# An antibody Fv against the DIX domain of human DVL-3

The chemical problem at this site is one of mixed character. A short helix and its neighbouring strands and loops present aliphatic side chains interspersed with charges and exposed backbone. A binder has to cover the greasy parts while compensating the polar groups for the water they lose. Our target is the DIX domain of human Dishevelled-3 (DVL-3), a Wnt signalling protein. All structures and binding effects here are predicted by computation, not measured at the bench.

Target sequence: MGETKIIYHLDGQETPYLVKLPLPAERVTLADFKGVLQRPSYKFFFKSMDDDFGVVKEEISDDNAKLPCFNGRVVSWLVSAE

Starting Fv: VH: QVQLQESGPGLVKPSETLSLTCTVSGFSVSSDYWHWVRQAPGKGLEWLGVILPGGETQYNTPFTSRLTISVDTSKNQFSLKLSSVTAADTAVYYCARQKYFGLDHWGQGTLVTVSS VL: EIVLTQSPDFQSVTPKEKVTITCRASQSVHRFLHWYQQKPDQSPKLLIKHATTLASGIPSRFSGSGSGTDFTLTINSLEAEDAATYYCQQGFSLPQTFGQGTKLEIK

Structure prediction before any mutation:
């Protein structure tokens, strides 16, 4: 059974969180991450590669979307939706 | 190993505050998701709420005005306060841990009776 | 709020038989559907997590299937100690919710 490391930053907190989902990286979706976190009042941004701008923070809102993963890690920023 | 134990008064008067503590051993209370679930006699399971890493709480809709879940990291405990109780709040109260999927560790439960 | 409806509410079954319990969610919970066993005067015990994964220490005669809205708990060869009430629970959407329970009796 594979494992995916997700490093996520919460709005207004200095130290990011590490979560290790017991799911292989090629299968991890936004739904998997949202279901583990239980933080419905946040927007989810992910470290992503854009062809024109290089590394960006990309908002993903499709629950079925696979999460971008770099060297076995997903990097995310959770931003309050207010 | 991880163990959870509920403690608190078994009898509470109507209109007062029900207060319970869950003592956690084997794991840090600050690292996982900590739930309260209750079960009225002869009834099914009712989810009350959760406290998340970082201290954010999420409550079941009927309880948003009466329920407080908090954590005490120095004692490795988390707590439930339910204000303005009635006989309908009589139940066995369980604390439970979520690491990733599901409530994988449960306390033994404690019966709280609301009676004058 | 996501409503979980279990079927049946009650079932009386003979040892060694296959038992199937279903749970239907009012909206998709993806794979965040978990199954619990509760014996009289005991705490619930996690059986199946994330729709299909057997929890630690649970016998292989228990299995789970499904995703989205339709889920099944199967006991392939029922044993006497399996007499209990079974609950499904969704952990995807807040508030988290439980099914109403399925009571199994052994004859």

Binder residues are marked HC or LC, for heavy or light chain, and unmarked residues belong to the target. Numbering is sequential along each chain and follows no antibody scheme. Each mutant is built on and compared with the reference, the best design so far.

## CDR-H2 at target Arg39 and Pro40

The short version for HC L52D: binding is predicted to be worse. The leucine rests against Arg39, and aspartate replaces that packing with a salt bridge. Meanwhile, HC Pro53 loses its backbone hydrogen bond to Arg39, and HC Tyr100 loses both its Val19 contact and its bond to the Lys20 backbone. The charge pair apparently cannot repay those losses.

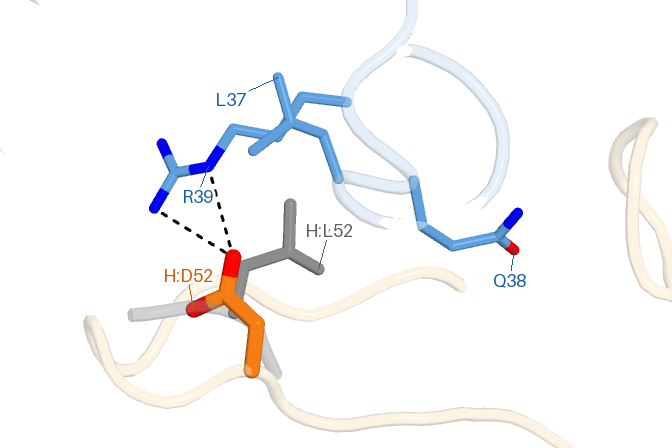
HC L52D near target Leu37, Gln38 and Arg39, with the old side chain gray, the new one orange and target residues blue. Here and below, any dashes link polar atoms that lie close in one sampled model; the text follows the consensus of the predictions, so the two can differ.

The binder is changed by HC Q58Y, with no net effect predicted for binding. Glutamine only grazes Gln38 and Pro40, whereas tyrosine settles onto the proline ring. HC Tyr100 loses Val19, which may cancel the gain. The reference stays.

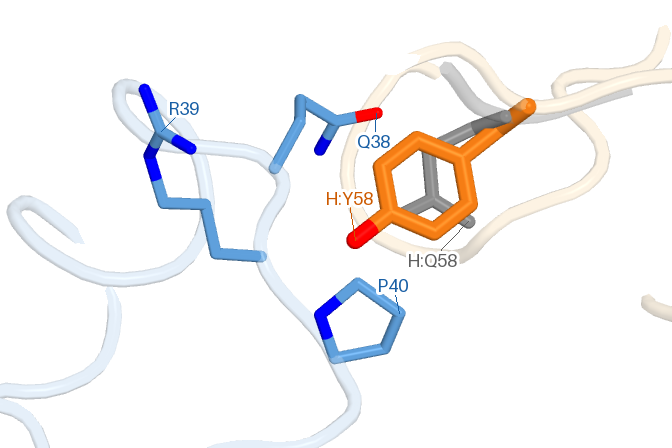
HC Q58Y beside target Gln38, Arg39 and Pro40.

## The light chain along the target helix

As a result of LC F92Y, in CDR-L3, predicted affinity decreases. Either ring lies on Ala31 and Gly35, and the backbone hydrogen bond to Gln38 survives. The hydroxyl adds a bond to Asp63, but stripping water from these two polar groups may cost more than the bond returns.

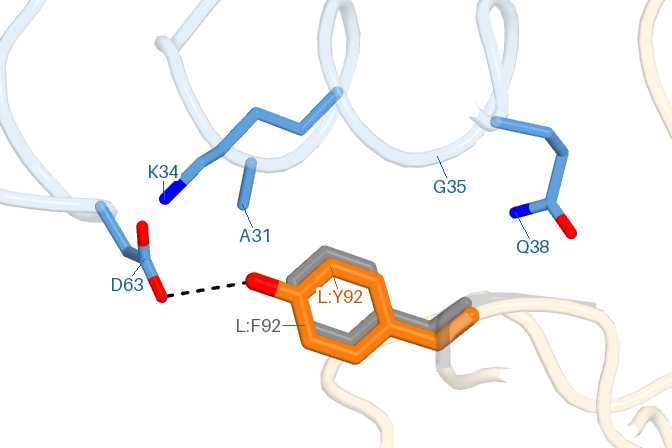
LC F92Y with target Ala31, Gly35, Gln38 and Asp63.

If LC H30W is tested, it should come out behind the reference. This CDR-L1 histidine touches Ala31, and the indole extends that contact to Asp63 and Asn64. Nothing is visibly lost, so the contacts leave the decline unexplained.

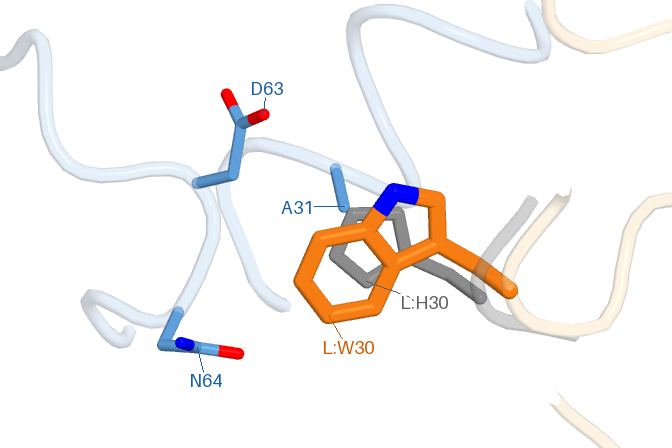
LC H30W near target Ala31, Asp63 and Asn64.

Next is LC G91A, in CDR-L3, and modelled affinity worsens. The glycine backbone hydrogen-bonds to Gln38. A methyl group might crowd the loop or alter its conformation, but the mutant cannot be placed reliably on the target, so this is conjecture.

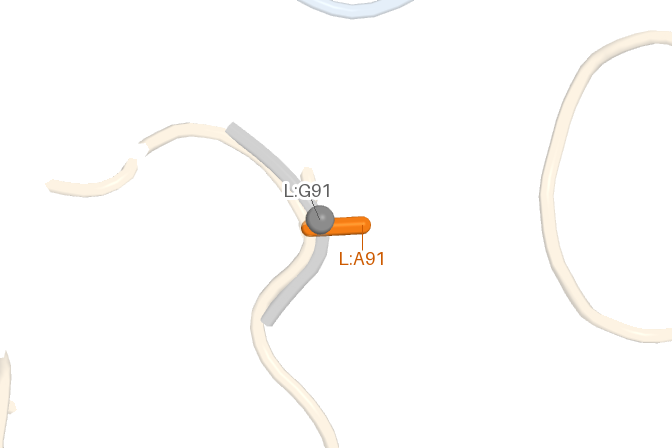
LC G91A, with no target residue near enough to draw.

The short version for LC F32Y: far worse binding is expected. This CDR-L1 phenylalanine lies across Asp32, Gly35 and Val36. There may be no room for an added hydroxyl against the helix, although the mutant yields no trustworthy complex in which to check.

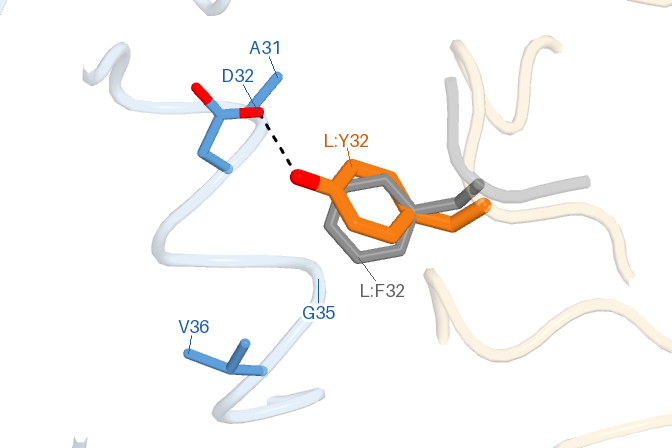
LC F32Y with target Ala31, Asp32, Gly35 and Val36.

Changing the binder by LC H30F leaves predicted binding about where it was. Phenylalanine keeps the histidine's Ala31 contact and adds Asp63. Taken with tryptophan, this suggests that extra aromatic surface earns nothing at this polar edge. The starting Fv remains the reference.

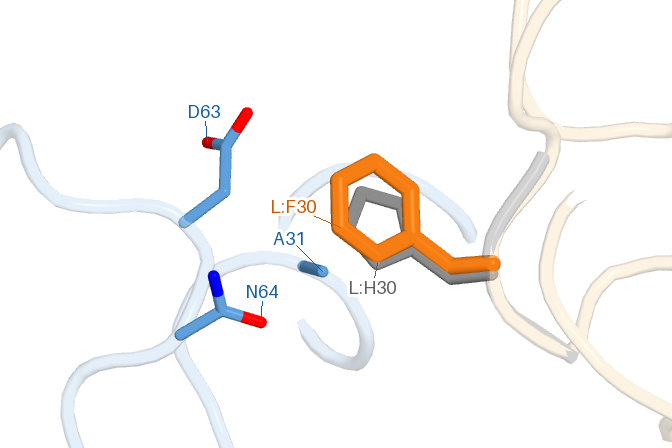
LC H30F beside target Ala31, Asp63 and Asn64.

## The heavy chain between target strand and helix

With HC G54S, in CDR-H2, computed affinity decreases sharply. Glycine sits at the fringe of Gln13 and Tyr17, and the serine mutant has no dependable bound geometry. I suspect the loop needs glycine's backbone freedom or small size, but the contacts cannot settle it.

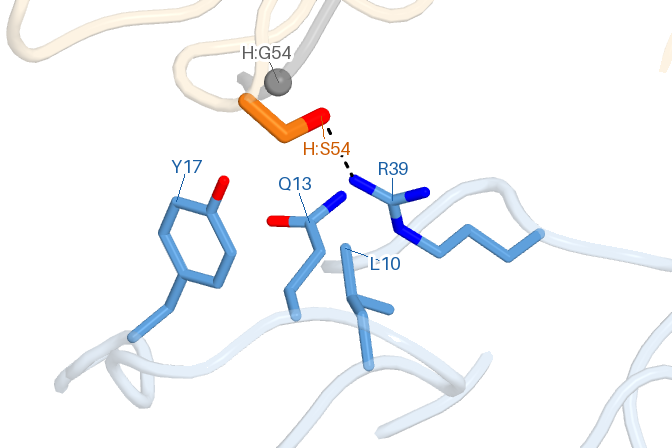
HC G54S among target Leu10, Gln13, Tyr17 and Arg39.

A mutant combining HC Y33N and HC P53I should come out ahead of the reference. In CDR-H1, tyrosine leans on Leu37 and hydrogen-bonds to the backbones of Val36 and Leu37, while asparagine keeps only the Val36 bond. In CDR-H2, isoleucine preserves proline's backbone bond to Arg39 and adds nonpolar contact with Tyr17.

Nearby, HC Leu52 gains packing against Gln38, HC Glu56 against Arg39, and HC Gln58 bonds to the Gln38 backbone. CDR-H2 seems to seat more closely, though neither edit can be credited alone. Both enter the reference.

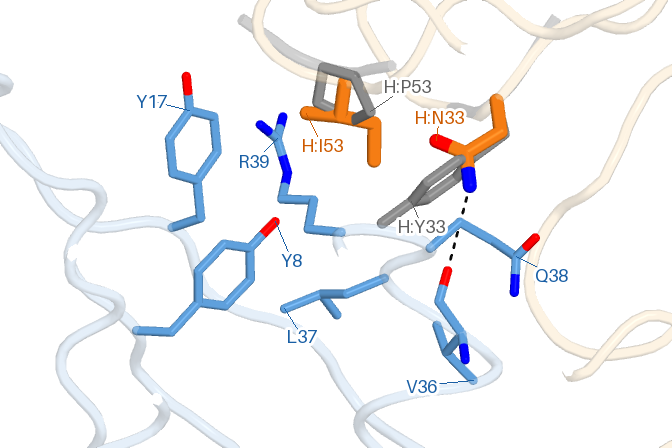
HC Y33N and HC P53I with target Tyr17, Val36, Leu37, Gln38 and Arg39.

## CDR-L3 at target Gln38

For LC G91N, predicted affinity is much worsened. Asparagine retains the backbone bond to Gln38 and also presses against that residue. Across the interface, however, HC Glu56 loses its packing with Arg39, HC Tyr100 its bond to the Lys20 backbone, and HC Phe101 its Leu23 contact. Added bulk here may shift how the whole Fv sits.

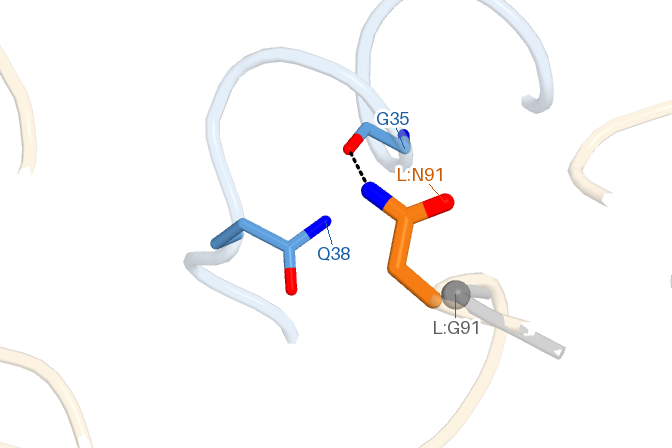
LC G91N near target Gly35 and Gln38.

The short version for LC G91S: predicted binding is much weaker. Its own backbone bond to Gln38 persists, but that of neighbouring LC Phe92 disappears. Alanine, asparagine and serine all fall short, suggesting that even a small side chain disturbs this loop. Glycine stays.

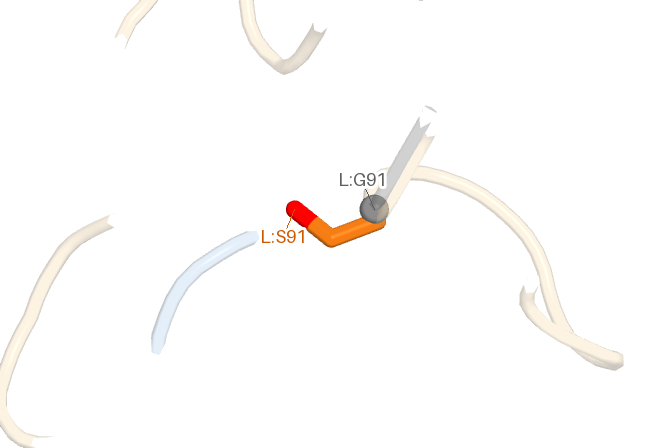
LC G91S, with no target residue within drawing range.

## CDR-H3 at the target strand

The binder is changed by HC Y100L, and the prediction is enhanced binding. Tyrosine spans Val19 through Pro22, touches Val36 and bonds to the Lys20 backbone. Leucine keeps only Val36. The bonds from HC Asn33 and HC Gln58 to target backbone also go, as does HC Glu56's packing with Arg39.

These losses do not explain the predicted gain, though a compact aliphatic group may suit the valine surface with less strain. Leucine is carried forward.

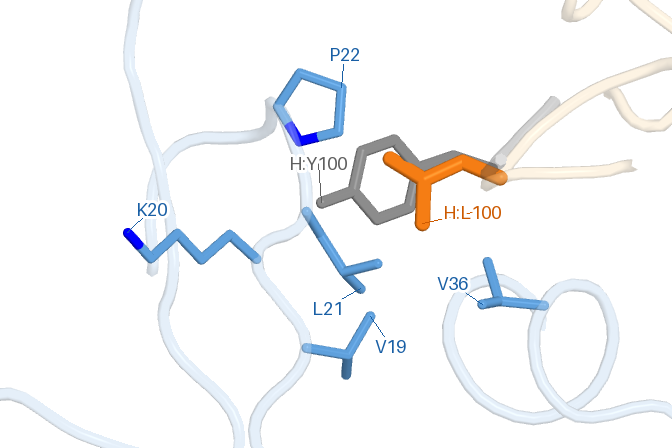
HC Y100L with target Val19, Lys20, Leu21, Pro22 and Val36.

## Around the loop after the target helix

As a result of LC L94Q, expected affinity decreases. This CDR-L3 leucine covers Pro40. Glutamine keeps that contact and hydrogen-bonds to Gln38, as HC Gln98 now does too, while LC Phe92 loses its backbone bond there. Rearranged polar contacts may be poor compensation for giving proline a less hydrophobic partner.

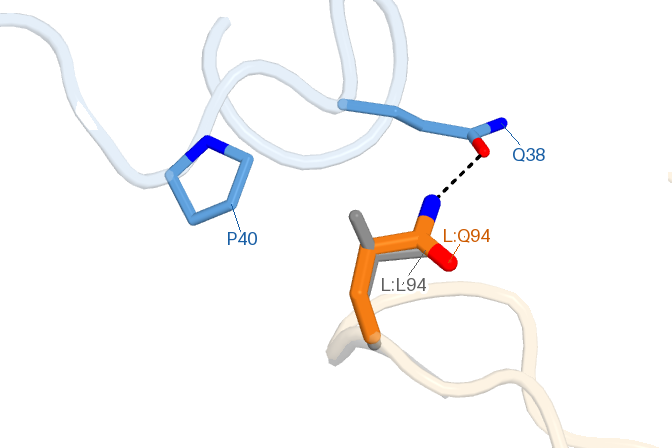
LC L94Q beside target Gln38 and Pro40.

If HC L52I and HC Q58D are tested together, they should fall far behind the reference. Isoleucine holds Arg39 but gives up leucine's Gln38 contact. Aspartate merely brushes Pro40, where glutamine also skimmed Gln38, and HC Leu100 picks up Pro22. Beta-branching or a poorly compensated charge in CDR-H2 could be responsible, but the pair does not separate them.

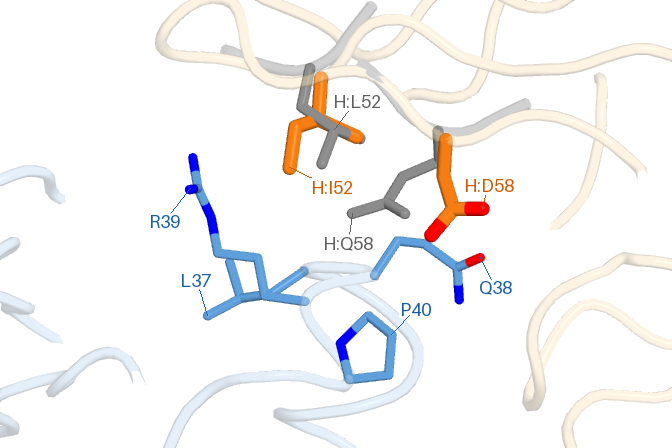
HC L52I and HC Q58D near target Leu37, Gln38, Arg39 and Pro40.

With HC I53W, modelled affinity worsens. Tryptophan keeps the Tyr17 contact and the backbone bond to Arg39, and reaches Tyr8, while HC Leu100 gains Pro22. But HC Glu56 loses both packing and a hydrogen bond with Tyr42, so the indole may displace the rest of CDR-H2. Isoleucine stays.

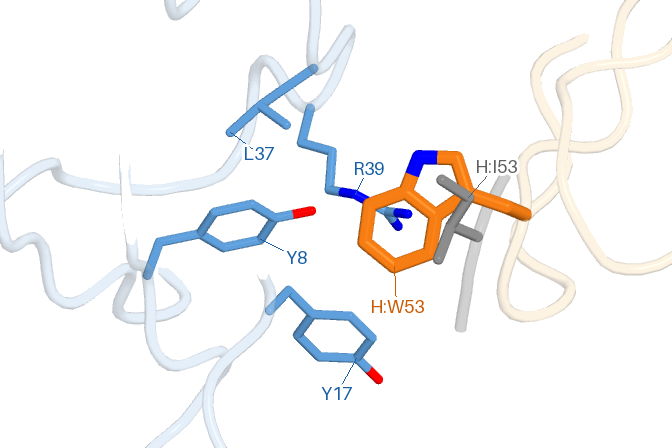
HC I53W among target Tyr8, Tyr17, Leu37 and Arg39.

## CDR-L1 over target Gly35

The short version for LC F32I: binding is predicted to be better. Where the ring covers Asp32, Gly35 and Val36, isoleucine touches only Gly35. HC Phe101 loses Pro22, and LC Phe92 loses Gly35 and its Gln38 bond. In exchange, HC Asn33, HC Gln58 and HC Gln98 bond to the backbones of Val36, Gln38 and Gly35, respectively.

A smaller side chain plausibly lets the helix settle toward the heavy chain, which would also fit the poor showing of tyrosine. The edit is kept.

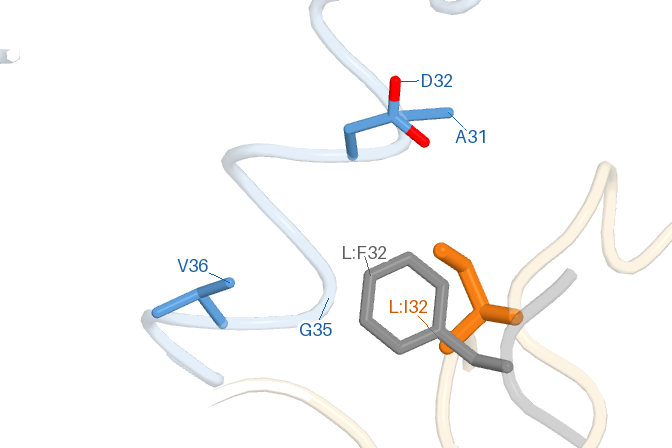
LC F32I with target Ala31, Asp32, Gly35 and Val36.

## The whole interface

The best design carries HC Y33N, HC P53I, HC Y100L and LC F32I. It is predicted to bind far better than the starting Fv, and its interface is modelled with confidence.

Final Fv: VH: QVQLQESGPGLVKPSETLSLTCTVSGFSVSSDNWHWVRQAPGKGLEWLGVILIGGETQYNTPFTSRLTISVDTSKNQFSLKLSSVTAADTAVYYCARQKLFGLDHWGQGTLVTVSS VL: EIVLTQSPDFQSVTPKEKVTITCRASQSVHRILHWYQQKPDQSPKLLIKHATTLASGIPSRFSGSGSGTDFTLTINSLEAEDAATYYCQQGFSLPQTFGQGTKLEIK

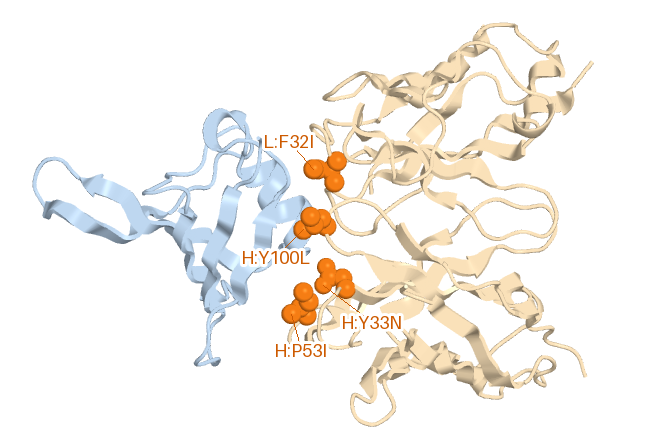
The final complex, with the target pale blue, the binder pale orange and side chains that differ from the start as orange spheres.

The predictions favor polar side chains that meet the target's exposed backbone from Gly35 to Gln38, as the amides of HC Asn33, HC Gln58 and HC Gln98 do. Gln38 also bonds to LC Gln96 and the LC Gly91 backbone. Complementary charges flank this centre, with HC Glu56 at Arg39 and LC Arg31 at Asp32.

For packing, they favor medium aliphatic residues: LC Ile32 on Gly35, HC Leu100 on Pro22 and Val36, HC Leu52 along Gln38 and Arg39, and LC Leu94 on Pro40. HC Ile53 on Tyr17 fits the pattern, although its gain is seen only together with HC Asn33. The rings of HC Phe101 and LC Phe92 remain against the helix.

They argue against replacing HC Gly54 or LC Gly91, placing tyrosine at LC 32 or LC 92, placing tryptophan at LC 30 or HC 53, and making HC Leu52 or LC Leu94 polar. On this target, a new local contact often brings no predicted benefit, so judge each side chain by how the rest of the interface sits around it.